# Designing a nanobody against a DUF2283 protein

The target is a DUF2283 domain-containing protein from Bacillales, possibly one domain of it.

Target sequence: MRRKFSPVRSDNKIEYEFSGELVKVTYTALTIEENKGFPVTIIETETTDIFDFSKFPNGEAVVSEIETTLSINPFISIKRINDVLELEVINYIEANATEEEKYPKWEEI

Starting nanobody, numbered sequentially rather than by an antibody scheme: QVQLQESGGGLVQAGGSLRLSCAASGRTLSDYTMGWFRQAPGKEREFVAAIRWVFDHTYDADSVKGRFAISRDNAKNTVYLQMNSLKPEDTAVYYCAASESGISIPSRRNYDYWGQGTQVTVSS

Here is the predicted structure of the unmutated complex.
Amino acid sequence: MRRKFSPVRSDNKIEYEFSGELVKVTYTALTIEENKGFPVTIIETETTDIFDFSKFPNGEAVVSEIETTLSINPFISIKRINDVLELEVINYIEANATEEEKYPKWEEI
Amino acid sequence: QVQLQESGGGLVQAGGSLRLSCAASGRTLSDYTMGWFRQAPGKEREFVAAIRWVFDHTYDADSVKGRFAISRDNAKNTVYLQMNSLKPEDTAVYYCAASESGISIPSRRNYDYWGQGTQVTVSS
Repeated sequence: MRRKFSPVRSDNKIEYEFSGELVKVTYTALTIEENKGFPVTIIETETTDIFDFSKFPNGEAVVSEIETTLSINPFISIKRINDVLELEVINYIEANATEEEKYPKWEEI
Repeated sequence: QVQLQESGGGLVQAGGSLRLSCAASGRTLSDYTMGWFRQAPGKEREFVAAIRWVFDHTYDADSVKGRFAISRDNAKNTVYLQMNSLKPEDTAVYYCAASESGISIPSRRNYDYWGQGTQVTVSS
């Protein structure tokens, strides 16, 4: 299968575990409360999902219709072309991200 | 077109074990994802475990990982949930479900067929 990251600047976190055509996703939303002269309070809310694409046929999914247990939809595109799965997914990057993080390419995985 | 019947529920003390069965009838289940869900009083139905009928690929919720194991017997058209190290918070009605084409394994809305449920009660 092939994967491409779609970079988005965010303090939130998203983690992917790819195993064949199985994708485990963990999304962590961060809320930071800044108190002048006091410790910063960090609130984390985590959601997970497990996506199995092994039955996904040739074609393109309507990504807005994908059911998920995540609090966000991580998919930009879901396609199978000539039996090859191609996923484009969100990647959160920092303000000082590298050129490779800002301009990702399709990768064989 | 698929009918599912759970069995094997009951009362068990904390730390005990129980095996649930889900017998499938009707259409062939050769390419379904079979799942177990549970619903405690006052709570939403939640994912427990799933297995691909054709492959020995399994999925577990974090809350039951290492304690519960899903398996299948193709000759009997039956899926099992082995529950070990049971805790009072495992008390729920357990449902068997089947999904033809759902991508998100834990999403209950992707499951097309449901059994009637079997009660599991874990006493302290």

All structures and outcomes here are computed predictions, untested by experiment.

## Candidate 1: Y59S/R109L

Binder Y59, in CDR2, packs on target L22 and I50 and hydrogen-bonds to target D52, while binder R109, in CDR3, rests against target E67. What happens with serine and leucine in their places?

Result: Predicted binding is much weaker, and the model cannot place the binder reliably. Losing the ring's hydrophobic contact may contribute, as may removing a positive charge beside a glutamate. The starting design stays.

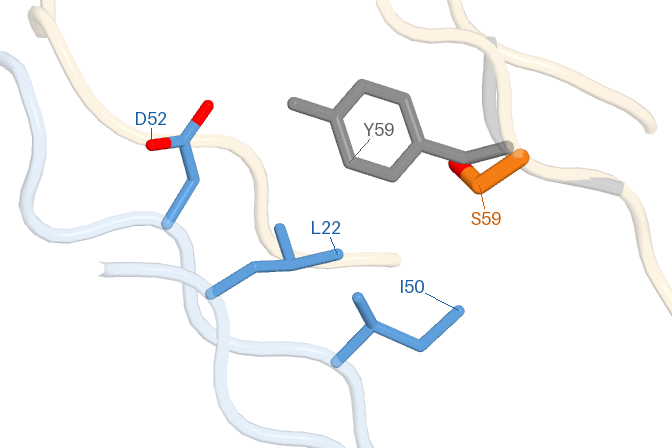
Y59S laid onto the earlier pose near target L22, I50 and D52, with the old side chain gray, the new one orange and target residues blue. Only one of the repeated predictions is pictured each time, with dashes for its possible hydrogen bonds; the text follows the consensus of the predictions, so the two can differ.

## Candidate 2: D31N/F55R/R109K

Binder D31, in CDR1, packs on target K55 and makes a backbone hydrogen bond to it. Binder F55, in CDR2, has no steady contact, and R109 meets target E67. How does this trio fare?

Result: Computed binding goes up, and all three swaps are kept. N31 retains the backbone bond, K109 still packs on target E67, and R55 makes no steady contact. Binder R52 no longer crowds target K55, so relief of like-charge repulsion may explain the gain.

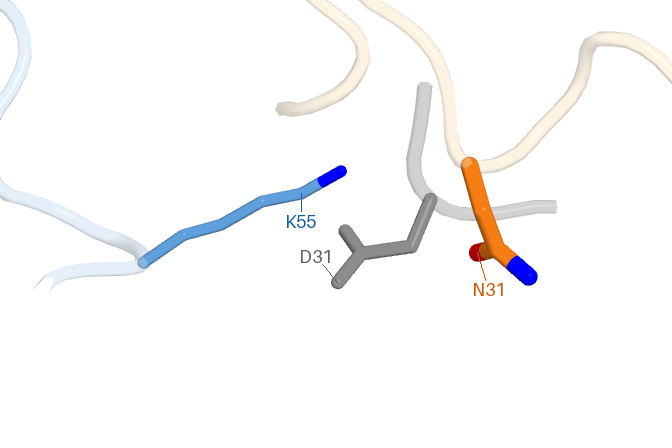
D31N beside target K55.

## Candidate 3: V54K/P106T

Binder V54, in CDR2, has no steady partner, while P106, in CDR3, packs on target D49, I50 and T69. What do lysine and threonine bring?

Result: Predicted binding is stronger, making this the best design so far. T106 hydrogen-bonds to target D49 and T69, with a backbone bond to D49 too. Unlike proline, threonine has a hydroxyl and a backbone NH to offer these polar neighbors. That probably drives the gain, since K54 makes no steady contact. Binder framework residue D62 also comes near the like-charged target E46.

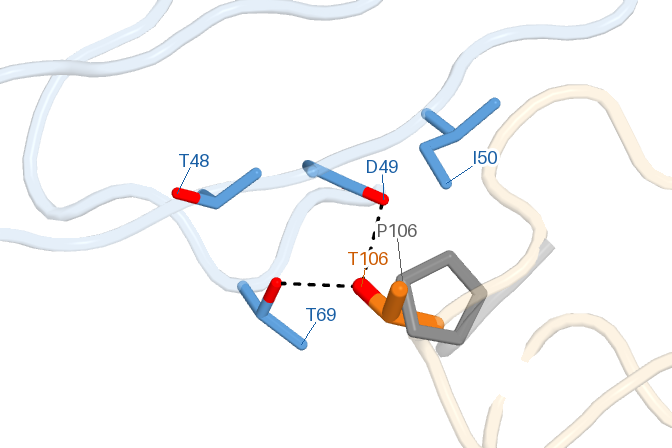
P106T among target T48, D49, I50 and T69.

## Candidate 4: N31S/Y59F/S104N

Binder N31 makes a backbone bond to target K55, and Y59 packs on target L22 and I50. Binder S104, in CDR3, hydrogen-bonds to target D49 and packs on F51. Do three chemically modest swaps matter?

Result: The calculation strongly disfavors them, and they are dropped. All those contacts survive, and N104 even reaches target E67, but binder T106 loses its backbone bond and packing with target D49. The larger residue at 104 may be nudging the loop out of place.

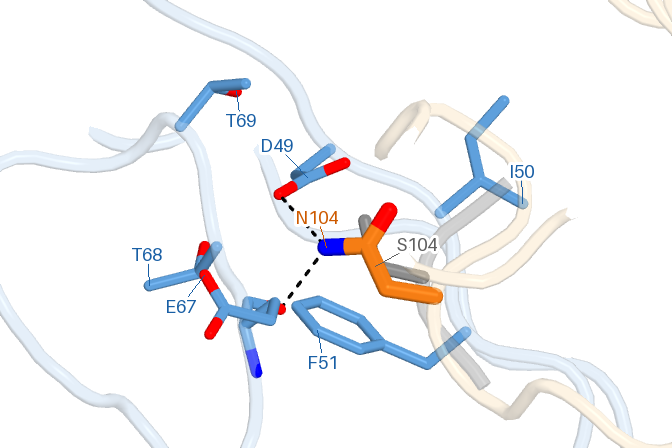
S104N with target D49, I50, F51 and E67 to T69.

## Candidate 5: I103L/T106P/N110Y

In CDR3, binder I103 packs on target F51 and F53 and pairs backbone to backbone with D52. Binder T106 bonds to target D49 and T69, and N110 grazes target E67. What follows from these swaps?

Result: Computed binding falls steeply, leaving no dependable pose, so none is kept. Proline cannot make threonine's hydrogen bonds, but the starting design docked with it, so the other swaps probably share responsibility.

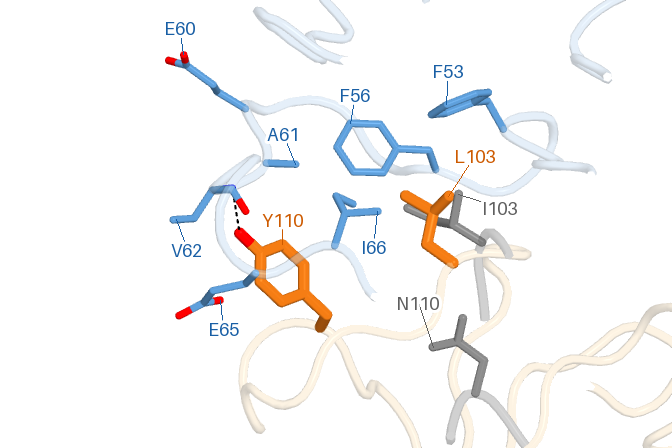
I103L and N110Y with target F53, F56, E60 to V62, E65 and I66.

## Candidate 6: R52N/G102F

Binder R52, in CDR2, forms a salt bridge with target D52, hydrogen-bonds to S54 and packs on L22. Binder G102, in CDR3, only brushes target D52. What do asparagine and phenylalanine do here?

Result: The pair is predicted to be very harmful and is discarded. N52 loses the salt bridge and hydrogen bond, and F102 adds bulk without gaining contact. Binder H57 picks up target S19 and L22, apparently too little to compensate.

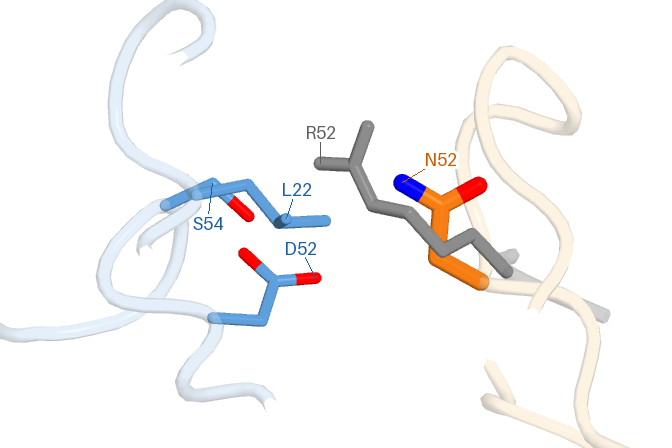
R52N near target L22, D52 and S54.

## Candidate 7: I103H/S107K

Binder I103 lies on target F51 and F53, while S107, also in CDR3, skims target E67, T68 and T69. How do two larger polar residues fare?

Result: Predicted binding is far weaker, and both are dropped. K107 packs on the stretch that serine skimmed, but H103 trades target F51 for F56. Binder T106 loses its backbone bond to target D49, and K109 leaves target E67, suggesting a less well seated loop.

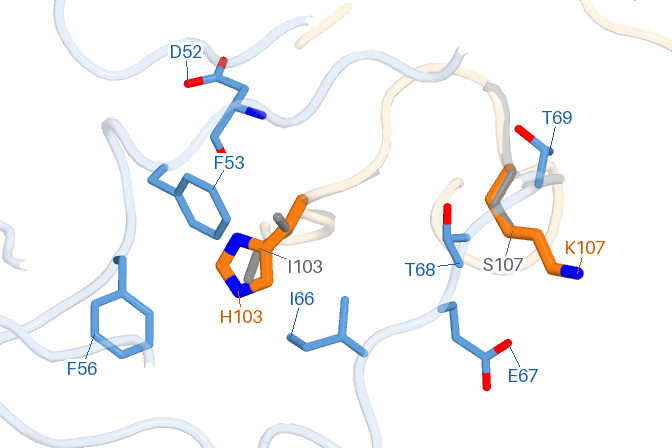
I103H and S107K with target D52, F53, F56 and I66 to T69.

## Candidate 8: S104N/K109R

Binder S104 touches target D49 and F51, and K109 packs on target E67. What if asparagine is paired with the original arginine?

Result: The swaps are predicted to diminish binding sharply, with no reliable pose, and are set aside. Because the starting design docked with R109, suspicion falls on N104, which candidate 4 also carried.

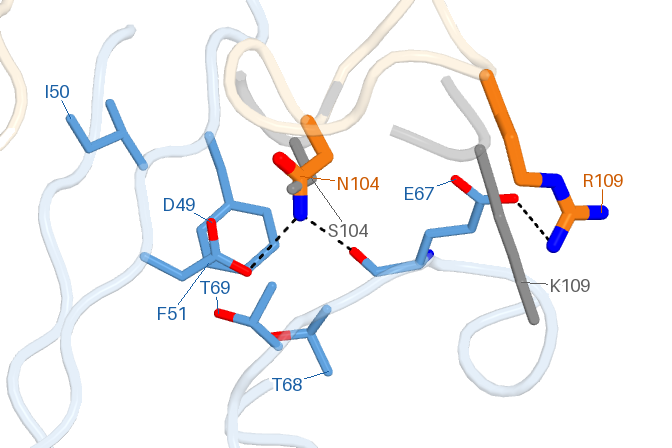
S104N and K109R with target D49 to F51 and E67 to T69.

## Candidate 9: W53Y/S104I

Binder W53, in CDR2, packs on target K55, and S104 sits against target F51 while bonding to D49. What comes of a smaller ring at 53 and a hydrophobic residue at 104?

Result: Computed binding drops a long way, the placement becomes uncertain, and neither swap stays. Isoleucine cannot replace serine's side-chain hydrogen bonding and may be too bulky, though the tyrosine could also contribute.

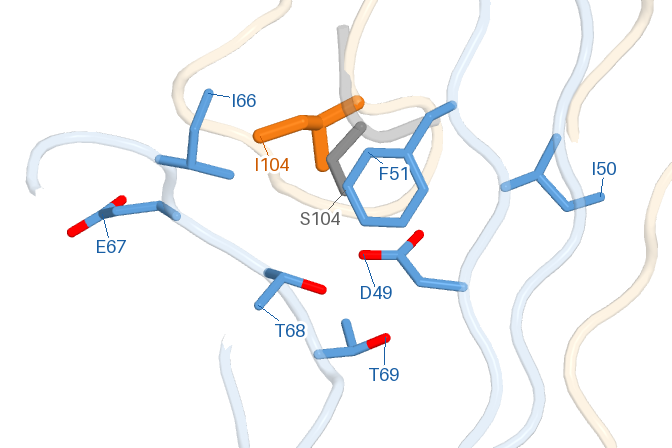
S104I with target D49 to F51 and I66 to T69.

## Candidate 10: G102R/I103E

Binder G102 lightly touches target D52, and I103 packs on target F51 and F53. What is the effect of charging both positions?

Result: The calculation heavily disfavors the pair, which is dropped. E103 keeps isoleucine's contacts, but a carboxylate likely pays a price for shedding water against aromatic rings. R102 forms no salt bridge with target D52, and binder R52 loses its bond to target S54.

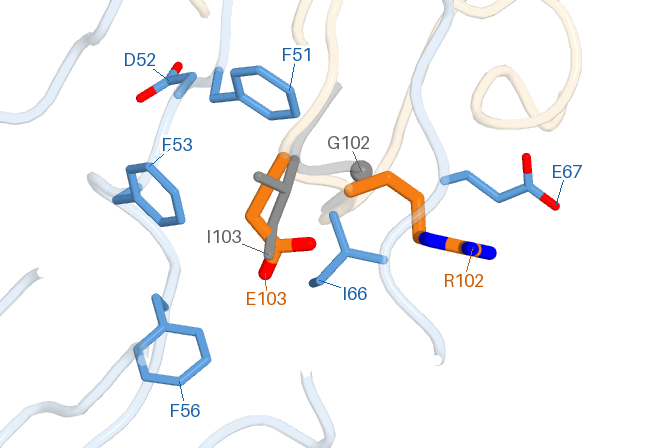
I103E and G102R with target F51 to F53, F56, I66 and E67.

## Candidate 11: R52G/I103Y/N110F

Binder R52 engages target L22, D52 and S54, I103 covers target F51 and F53, and N110 grazes target E67. What happens when one side chain is removed and two rings are added?

Result: Predicted binding is much weaker, so nothing carries forward. G52 gives up the salt bridge, and F110 finds no steady partner. Y103 leaves target F51 for F56 and I66 while keeping F53, and binder T106 loses its backbone bond to target D49. As with histidine, a ring at 103 may unsettle the loop.

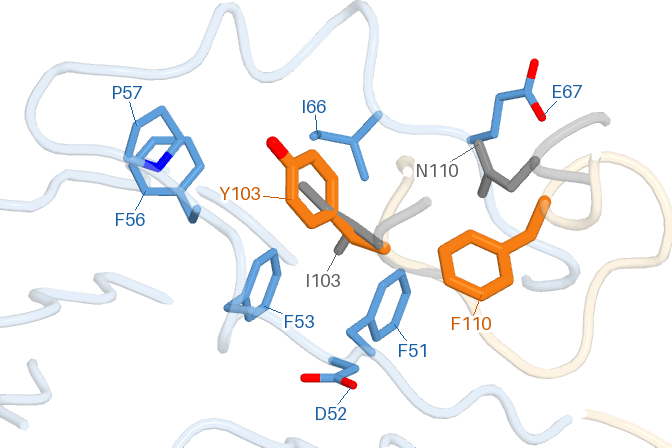
I103Y and N110F with target F51 to F53, F56, P57, I66 and E67.

## Candidate 12: H57Y/N110S

Binder H57, in CDR2, has no steady contact, and N110 only just reaches target E67. What do tyrosine and serine change?

Result: The swaps are predicted to boost binding, giving a new best design so far. Y57 packs on target L22 and I50, and binder Y59 gains target T48. Since S110 has no steady contact, better coverage of this hydrophobic strand surface is the likely cause.

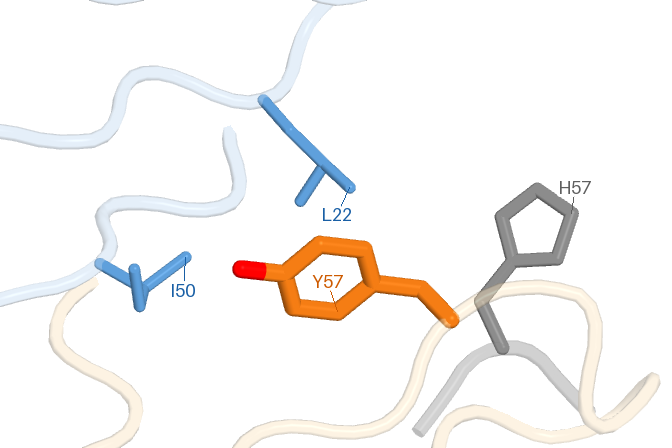
H57Y beside target L22 and I50.

## Candidate 13: S104D/K109S

Binder S104 hydrogen-bonds to target D49, and K109 now forms a salt bridge with target E67. How do aspartate and serine compare?

Result: Computed binding goes down sharply, no trustworthy pose emerges, and both are dropped. Aspartate would put a negative charge beside target D49 just as the salt bridge disappears, and either could hurt on this acidic surface.

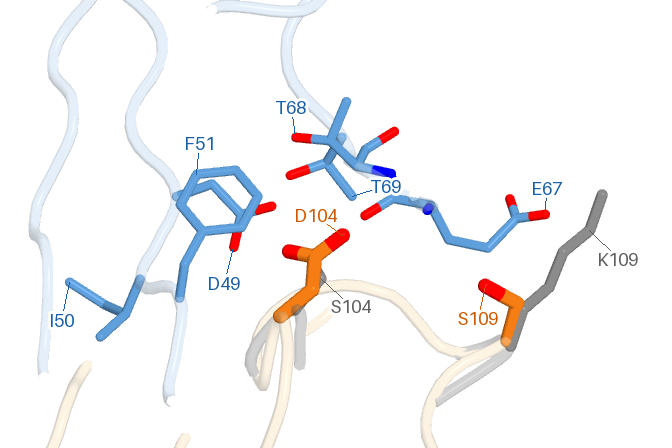
S104D and K109S laid onto the earlier pose, near target D49 to F51 and E67 to T69.

## Candidate 14: I103S/S107R

Binder I103 packs on target F51 and F53, while S107 is in faint contact with target E67 to T69. What if the first shrinks and the second grows?

Result: This is predicted to be very harmful and is not kept. R107 packs on that stretch and gains a salt bridge with target E67. S103 retains the backbone pairing but loses both phenylalanines, and binder Y57 slips off target I50. The lost packing seems to outweigh the new charge pair.

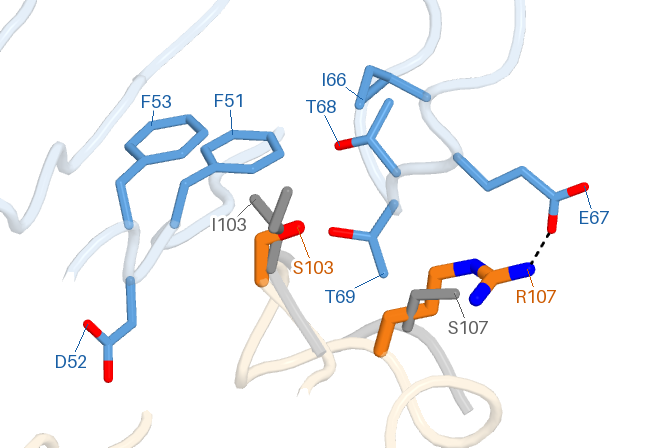
I103S and S107R with target F51 to F53 and I66 to T69.

## Candidate 15: G102R/S104V

Binder G102 brushes target D52, and S104 meets target D49 and F51. How does the loop respond to arginine and valine?

Result: Predicted binding is far weaker, with no settled pose, and both are discarded. Valine lacks serine's hydroxyl, and arginine may restrict a backbone that glycine left flexible, but their effects cannot be separated.

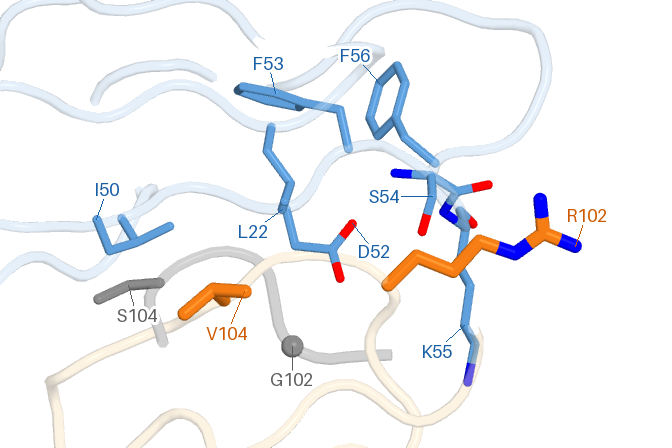
S104V and G102R laid onto the earlier pose, with target L22, I50 and D52 to F56.

## Candidate 16: R52E/Y59E

Binder R52 packs on target L22 and forms a salt bridge with target D52, while Y59 packs on target T48 and I50. What do two glutamates do to CDR2?

Result: Computed binding is about unchanged, and the best design so far stays. E52 sits near the like-charged target D52 but still packs on L22. E59 keeps target I50 and gains a salt bridge with K24, while binder R55 hydrogen-bonds to target S19. These gains may offset the loss, so R52's salt bridge appears dispensable in this setting.

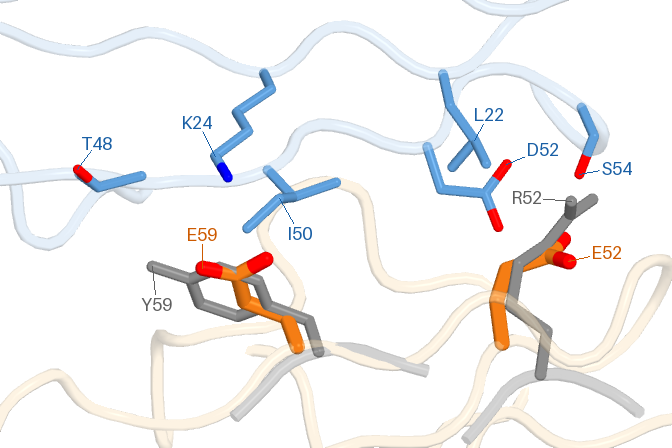
R52E and Y59E with target L22, K24, T48, I50, D52 and S54.

## Candidate 17: N31Y/S104M

Binder N31 makes a backbone bond to target K55, and S104 contacts target D49 and F51. What do two larger, more hydrophobic residues bring?

Result: The calculation strongly disfavors them and cannot dock the binder with confidence, so they are dropped. Methionine may crowd the site and lose the bond to target D49, although Y31 cannot be ruled out.

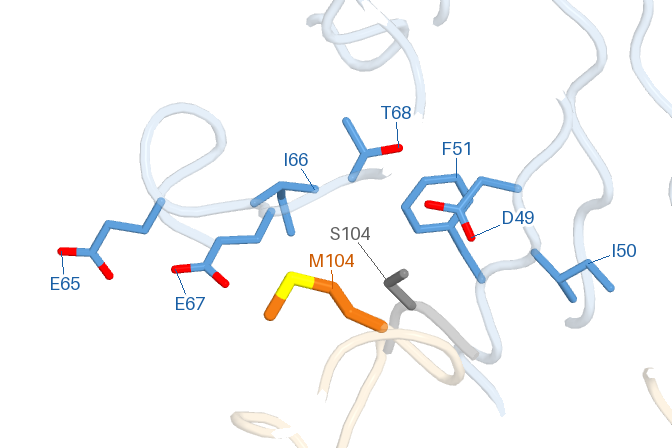
S104M with target D49 to F51 and E65 to T68.

## The final design

Candidate 12 is the best overall, carrying D31N/V54K/F55R/H57Y/P106T/R109K/N110S. Its modelled interface is confident, and its predicted binding is much stronger than the starting design's.

Final sequence: QVQLQESGGGLVQAGGSLRLSCAASGRTLSNYTMGWFRQAPGKEREFVAAIRWKRDYTYDADSVKGRFAISRDNAKNTVYLQMNSLKPEDTAVYYCAASESGISITSRKSYDYWGQGTQVTVSS

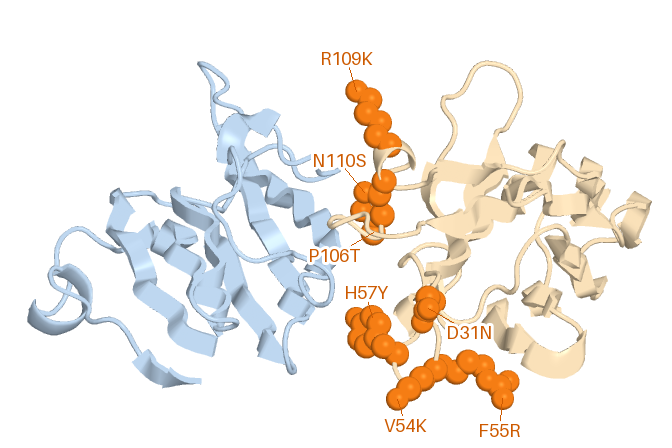
The whole final complex, with the target pale blue, the binder pale orange and side chains that differ from the start as orange spheres.

## What this target wants

The predictions favor a CDR3 that runs along the target's D49 to D52 strand, with binder I103 and I105 pairing their backbones with target D52 and I50. They favor isoleucine at 103 against target F51 and F53, a small serine at 104 bonding to D49, and threonine at 106 bonding to D49 and T69. Lysine at binder 109 complements target E67.

In CDR2, the favored arrangement has tyrosines at 57 and 59 covering target L22, T48 and I50. Arginine at 52 suits target D52, although glutamates at both 52 and 59 are predicted to be harmless. Binder N31 and E100 hold target K55 through backbone bonds.

The predictions argue against replacing binder G102, I103 or S104, since every candidate that did so fared far worse, even when it gained contacts. Those swaps always came with others, so the evidence lies in the repeated pattern. What the calculation favors is preserving this core while adding hydrogen bonds and hydrophobic packing around it.